Engineer: The target is a histidine kinase from Filomicrobium, possibly just one domain, and the binder is a nanobody, numbered sequentially along its chain.

Target: MSPLDDTPSPAIDLAFLQRYTLGDADLQKEILELFAAQLETSLGKLKSAETAQEWLRAAHTLKGSARTVGAGSLADSAQAAESISDPSDPDSRHKAFVVIEREAQAVAAFLSAHRP

Starting binder: QVKLQQSGGGLVQPGGSLRLSCAASESVSISNLYGWYRQAPGNQRELVATILSFEFTGYADSVKGRFTISRDNAKNTVYLQMNNLEPGDTAVYYCNLYDFLNAYTAENYWGQGTQVTVSS

Backbone model:
Amino acid sequence: MSPLDDTPSPAIDLAFLQRYTLGDADLQKEILELFAAQLETSLGKLKSAETAQEWLRAAHTLKGSARTVGAGSLADSAQAAESISDPSDPDSRHKAFVVIEREAQAVAAFLSAHRP
Amino acid sequence: QVKLQQSGGGLVQPGGSLRLSCAASESVSISNLYGWYRQAPGNQRELVATILSFEFTGYADSVKGRFTISRDNAKNTVYLQMNNLEPGDTAVYYCNLYDFLNAYTAENYWGQGTQVTVSS
Repeated sequence: MSPLDDTPSPAIDLAFLQRYTLGDADLQKEILELFAAQLETSLGKLKSAETAQEWLRAAHTLKGSARTVGAGSLADSAQAAESISDPSDPDSRHKAFVVIEREAQAVAAFLSAHRP
Repeated sequence: QVKLQQSGGGLVQPGGSLRLSCAASESVSISNLYGWYRQAPGNQRELVATILSFEFTGYADSVKGRFTISRDNAKNTVYLQMNNLEPGDTAVYYCNLYDFLNAYTAENYWGQGTQVTVSS
């Protein structure tokens, strides 16, 4: 699915994740639980970042983990945060963080709706 | 930088067994997936088994019940036990370590490959 389509993308693309889990439901669940725990840590690091370096490192890590589990919209928001023109400016970081937090909330809602 | 060293493989008759090993040069995090891929001539590389931990594994339908993936964290080694081998299992087998939490681990780390040949 193109990132520029009007059609809403799922918060996590489970079909994408299936490539690495061979369709095993318990393996998929464990990977998503590990990601959810790491997401909380990543959000904390982004929120508490005081330097451009801290911000960029945290955004980079979130982008990578989100892409790997198929959380495409969250990954896009993390890439945007990594690419802001002035990461040393707290206001610039905050604006990017609001977008990330919104996408992270969508991921959390998705995970809650799909837990057995 | 992780390096994966494979061992095992070889020629076996149909119905036979082989055990493949893949040793990582460093300790790896719990968030990493090991996988065994195989590639027969003329085909695309396919994932046949994957393991996150002892309890969390996945298998391709073509190998379920015959192949078992396992890991020994003390030795940083992953294994593929292949039982009841068939000629269709003939391929080069590749060990893979996939860091699913980092996009710049570009497809990961790959072992050098080992040939498995099943013929009478």

What is the site like?

Analyst: It is mostly helical. The target's Tyr20, Leu27, Ile31, Leu34 and Phe35 offer nonpolar surface, alongside polar Glu30, Gln38, Arg67 and Thr68. All structures and outcomes here are computed, so real binding may differ.

Engineer: What does Y59F do? The binder's Tyr59, in CDR2, grazes the target's Leu22.

Analyst: Predicted affinity is essentially unchanged, and the baseline stays. Phenylalanine makes the same faint contact, so the hydroxyl seems dispensable.

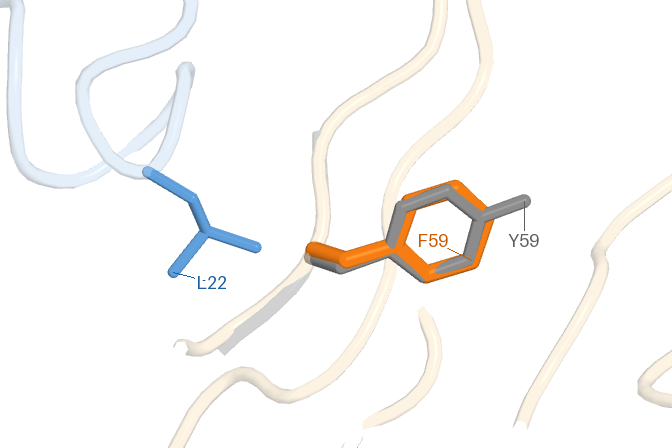
Y59F beside Leu22, with the old side chain gray, the new one orange and the target blue. Each close-up shows one of several predicted models, with close polar atoms joined by dashes; the description keeps to bonds found in a majority of the models.

Engineer: And L33I/N102I/A103G/Y104S? CDR1's Leu33 rests on the target's Ile31. In CDR3, Asn102 has no steady partner, Ala103 meets Gly64 and Tyr104 meets His60.

Analyst: The calculation disfavors it. Ile33 turns to the target's Tyr20, Ile102 and Gly103 hold nothing, and Ser104 only skims Arg67 and Gln79. Shrinking the CDR3 side chains may cost packing, though no change is isolated.

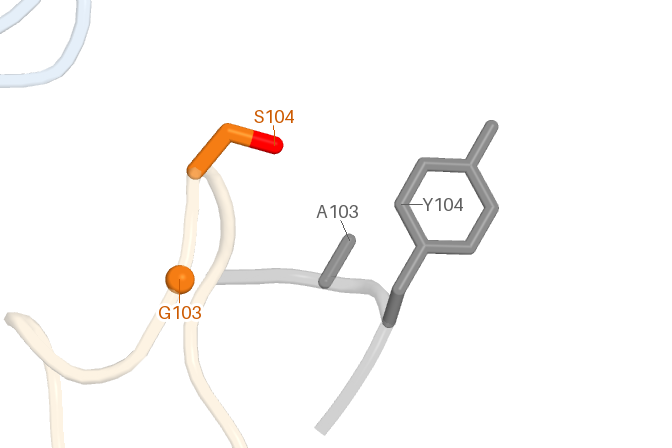
Y104S and A103G, with the old binder overlaid on the new pose.

Engineer: What about F100R/Y104H? CDR3's Phe100 lies against the target's Ile31, Leu34 and Thr68, and Tyr104 against His60.

Analyst: Predicted affinity is far lower, with no reliable placement of the binder. A charge on that nonpolar patch is a plausible cause, but histidine may contribute.

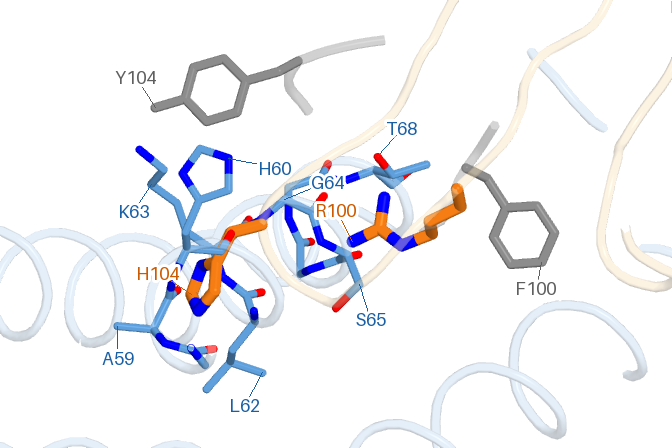
F100R and Y104H overlaid on the earlier pose, near target residues including His60, Gly64 and Thr68.

Engineer: How does S53G/Y98F fare? CDR2's Ser53 has no lasting contact, while CDR3's Tyr98 touches the target's Tyr20 and Thr68.

Analyst: It is computed to be favorable and becomes the baseline. Phe98 keeps both partners, Gly53 stays clear, and the binder's Leu52 gains the target's Ile31. Either shedding a partly buried hydroxyl or freeing the CDR2 backbone could help.

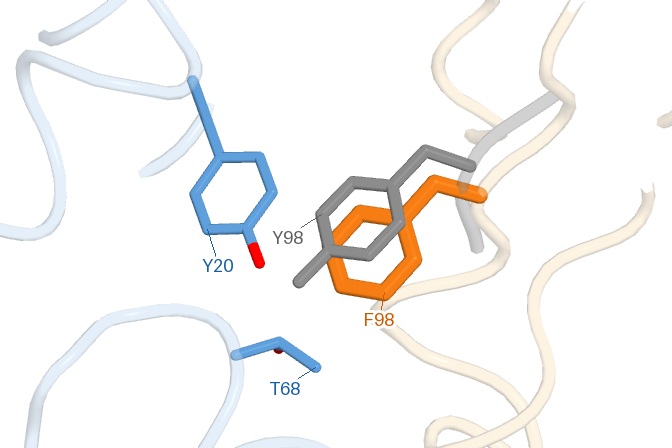
Y98F with the target's Tyr20 and Thr68.

Engineer: Take L33F/L101Y/A103L/T105N. Leu33 now touches the target's Tyr20, and Ala103 touches Thr61. CDR3's Leu101 covers Leu34, Phe35 and Gln38, with a backbone hydrogen bond to Gln38. Thr105 is unengaged.

Analyst: The predicted effect is strongly negative, and no dependable pose emerges. The added bulk may crowd the interface.

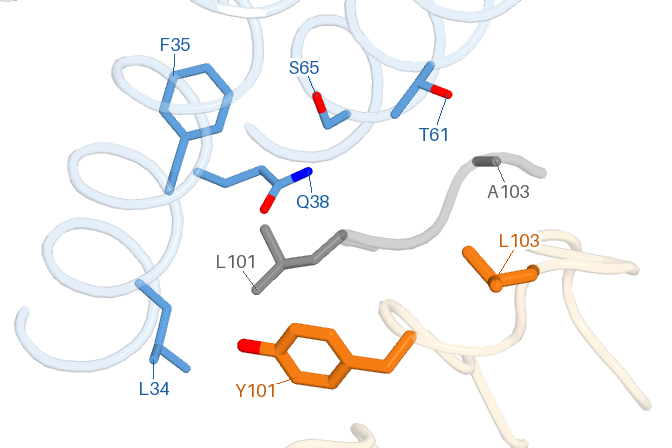
L101Y and A103L overlaid on the earlier pose, with the target's Leu34, Phe35, Gln38 and Thr61.

Engineer: And F100W? Phe100 contacts the target's Ile31 and Leu34, with a backbone hydrogen bond to Thr68.

Analyst: Predicted affinity is higher, making this the baseline. Tryptophan spans the target's Ile31, Leu34, Phe35, Thr68 and Val69, probably burying more nonpolar surface. The binder's Asn102 and Thr105 also gain hydrogen bonds to Gln38 and His60, respectively.

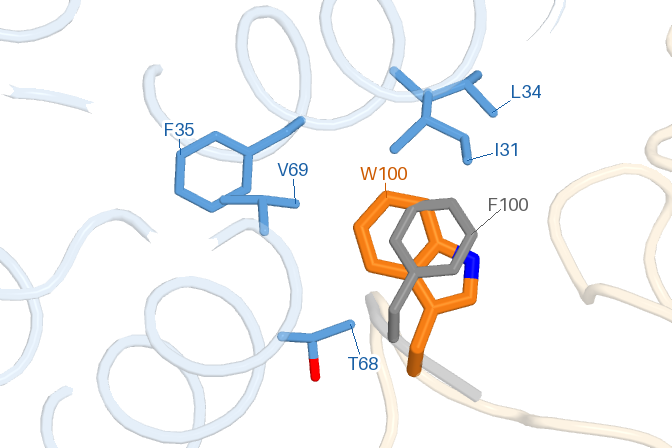
F100W among the target's Ile31, Leu34, Phe35, Thr68 and Val69.

Engineer: What of N102I, where Asn102 bonds to the target's Gln38?

Analyst: The calculation is indifferent, so asparagine stays. Isoleucine merely brushes Gln38 and Thr61, suggesting the bond is worth little, as is common when water competes.

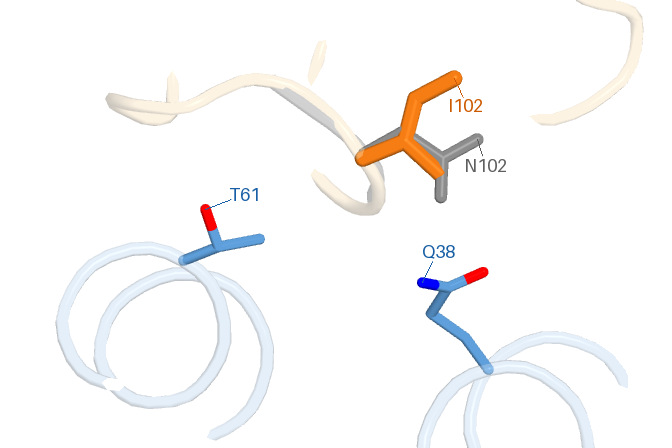
N102I near the target's Gln38 and Thr61.

Engineer: Consider L52D/F98L/L101V/Y104V. CDR2's Leu52 nestles among the target's Leu27, Glu30, Ile31 and Leu34. Phe98 meets Tyr20 and Thr68; Leu101 meets Leu34, Phe35 and Gln38; Tyr104 meets Arg57 and His60.

Analyst: It is computed to be highly unfavorable, and the pose becomes uncertain. Aspartate would put a negative charge among hydrophobic residues and beside Glu30, while the other changes remove packing surface.

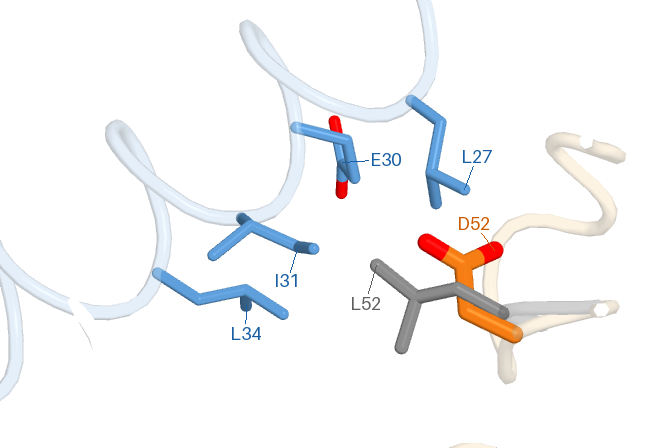
L52D overlaid on the earlier pose, with the target's Leu27, Glu30, Ile31 and Leu34.

Engineer: And L52A, at the same spot?

Analyst: Predicted affinity is much lower. Alanine only just reaches the target's Leu27. Despite some new contacts elsewhere, the binder's Leu101 loses Leu34 and Phe35, so Leu52 appears to anchor the wider interface.

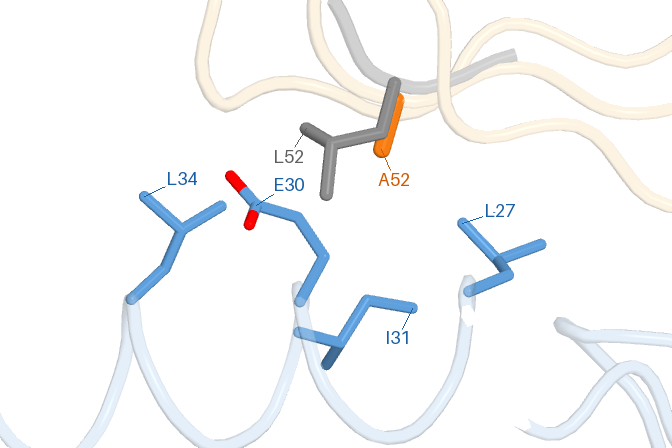
L52A with the target's Leu27, Glu30, Ile31 and Leu34.

Engineer: What about T105S? Thr105 hydrogen-bonds to the target's His60.

Analyst: The predicted effect is neutral, leaving the baseline alone. Serine keeps the bond, so the methyl seems unnecessary.

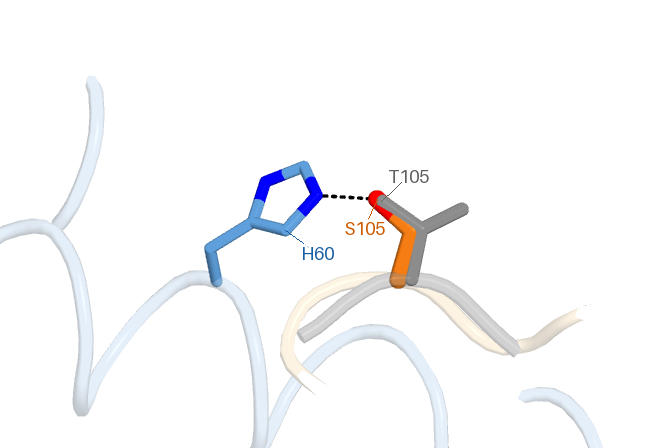
T105S beside the target's His60.

Engineer: How about S31T/Y34V/W100V/A103D? In CDR1, Ser31 grazes the target's Leu34 and Tyr34 has no steady contact. Trp100 fills the patch around Ile31 and Phe35, and Ala103 skims Thr61.

Analyst: The calculation favors it, and it becomes the baseline. Thr31 settles on the target's Leu34, Val34 stays unengaged, and Val100 retains only Ile31. Asp103 lies against Gly64 and forms a salt bridge with Arg67, while Asn102 trades Gln38 for a backbone bond to Thr68. The new polar contacts may offset the lost ring, but the changes share the credit.

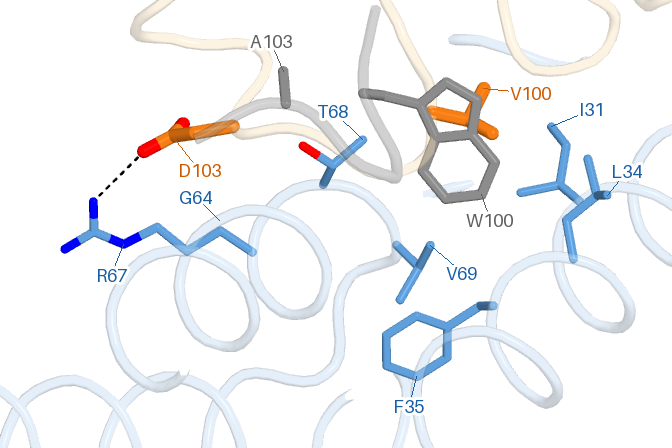
W100V and A103D with target residues including Ile31, Leu34, Gly64 and Arg67.

Engineer: And L33F/F56Y? Leu33 touches the target's Tyr20, and CDR2's Phe56 lies along Asp26, Leu27 and Glu30.

Analyst: The predicted effect is sharply negative. Phe33 adds the target's Leu27 and Ile31, and Tyr56 adds a hydrogen bond to Glu30. Yet Val100 loses Ile31, Asn102 its Thr68 bond and Asp103 its Gly64 contact. The larger side chains may displace CDR3.

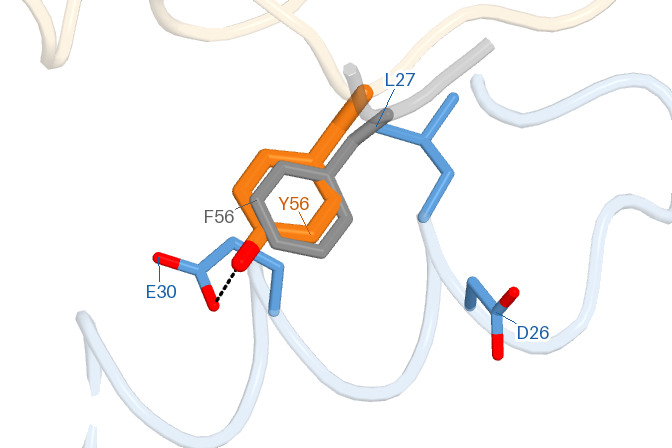
F56Y with the target's Asp26, Leu27 and Glu30.

Engineer: What does N102S do? Asn102 has that backbone bond to the target's Thr68.

Analyst: Predicted affinity holds steady, as does the baseline. The bond survives, presumably because it needs no particular side chain.

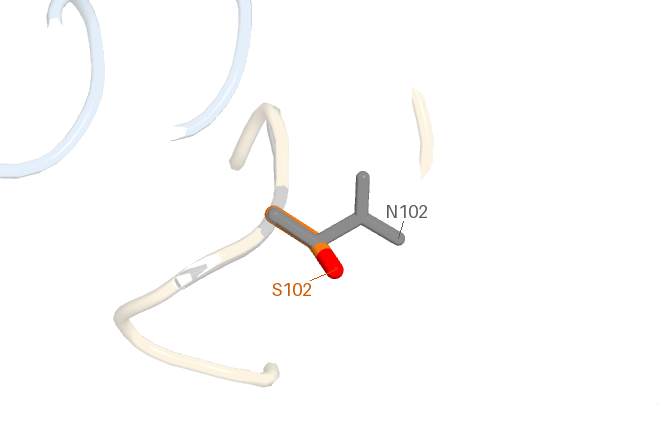
A close-up of N102S in the binder.

Engineer: Take F56V/L101Y/D103E/Y104T. Phe56 sits by the target's Leu27, Leu101 by Phe35, and Asp103 pairs with Arg67. Tyr104 now covers Phe16, Tyr20 and Thr68, with a backbone bond to Thr68.

Analyst: It is heavily disfavored by the calculation. The binder docks differently: Val56 moves to the target's Gln38 and Tyr101 to His60 and Gly64. Glu103 hardly reaches Arg67, and Thr104 holds nothing. Too many anchors probably change together.

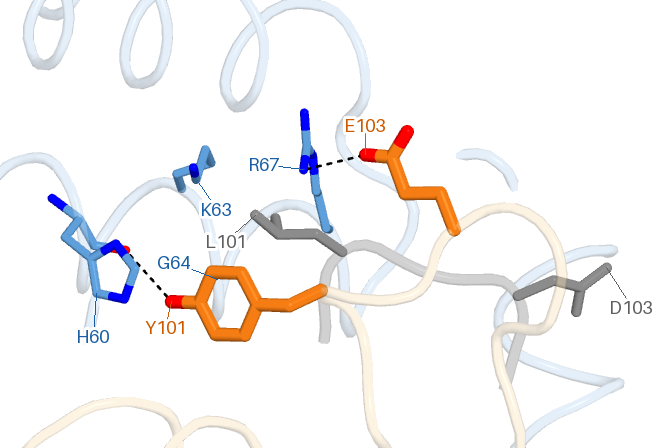
L101Y and D103E near the target's His60, Gly64 and Arg67, with the old binder overlaid on the new pose.

Engineer: And L52I/F98T? Leu52 contacts the target's Leu27 and Glu30, and Phe98 contacts Tyr20 and Thr68.

Analyst: Predicted affinity is far lower. Ile52 touches Leu27 and Ile31, but Thr98 loses both partners, and the Arg67 salt bridge and Asn102's bond disappear. Losing the ring may unseat CDR3, though isoleucine's branching could also matter.

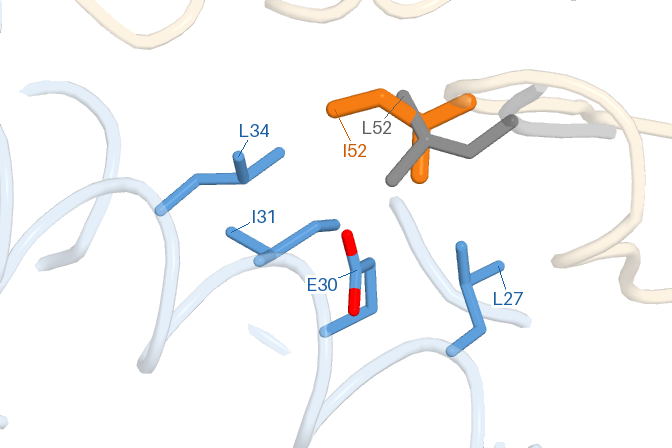
L52I with the target's Leu27, Glu30, Ile31 and Leu34.

Engineer: What about T57N/Y59V/D99N/N102T? Thr57 brushes the target's Asp24 and Leu27, Tyr59 brushes Leu22, and Asp99 brushes Thr68, to which Asn102's backbone bonds.

Analyst: The predicted effect is negligible, so none is kept. Those contacts persist, and the binder's Ala60 gains Leu22. These side chains seem peripheral.

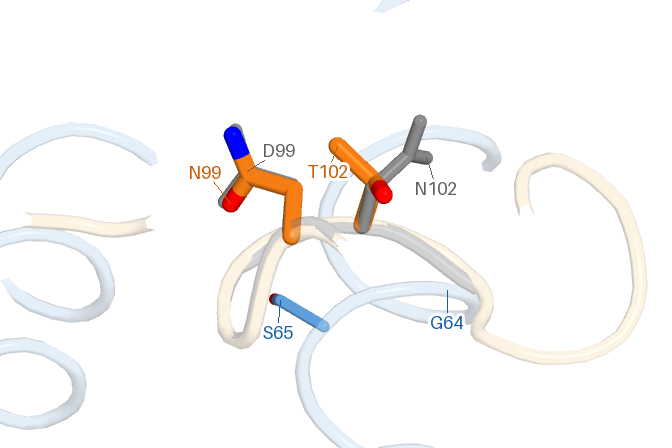
N102T and D99N near the target's Gly64 and Ser65.

Engineer: And D103S? Asp103 rests on the target's Gly64 and pairs with Arg67.

Analyst: It is computed to be unfavorable. Serine hydrogen-bonds to Gly64's backbone, but the salt bridge goes, along with Asn102's bond and the binder's hold on Phe16. This single change suggests the charge helps seat the loop.

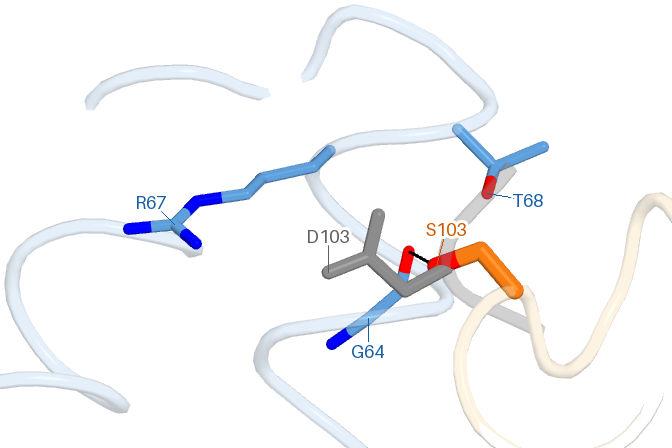
D103S with the target's Gly64, Arg67 and Thr68.

Engineer: Which design is best overall?

Analyst: The one carrying S31T/Y34V/S53G/Y98F/F100V/A103D, with a confidently modelled interface and far higher predicted affinity than the start.

Final binder: QVKLQQSGGGLVQPGGSLRLSCAASESVSITNLVGWYRQAPGNQRELVATILGFEFTGYADSVKGRFTISRDNAKNTVYLQMNNLEPGDTAVYYCNLFDVLNDYTAENYWGQGTQVTVSS

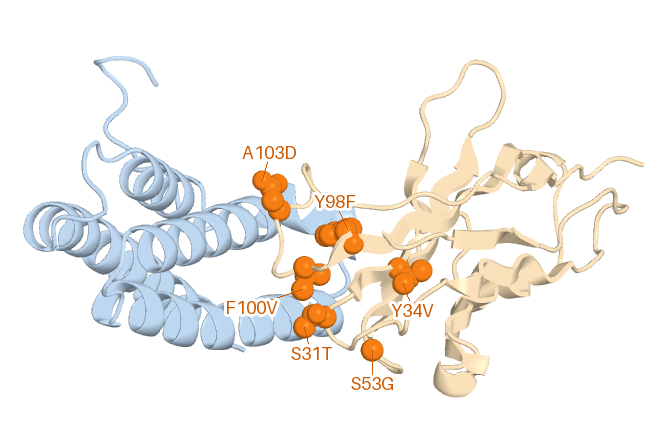
The final complex, with the target pale blue, the binder pale orange and the changed side chains as orange spheres.

Engineer: What does this target want?

Analyst: The predictions favor a nonpolar core with an acidic partner for the target's Arg67. The clearest evidence supports the binder's Leu52, beside Leu27, and Asp103. Position 100 suits a hydrophobic side chain against the target's Ile31, either tryptophan or, with accompanying changes, valine. Combined changes suggest keeping rings at binder positions 56, 98 and 104, and leucines at 33 and 101. Positions 57, 59, 99, 102 and 105 look tolerant. The predictions argue against shrinking Leu52 or removing Asp103's charge and, less certainly, against charges at 52 or 100 and extra bulk at 33 or 101.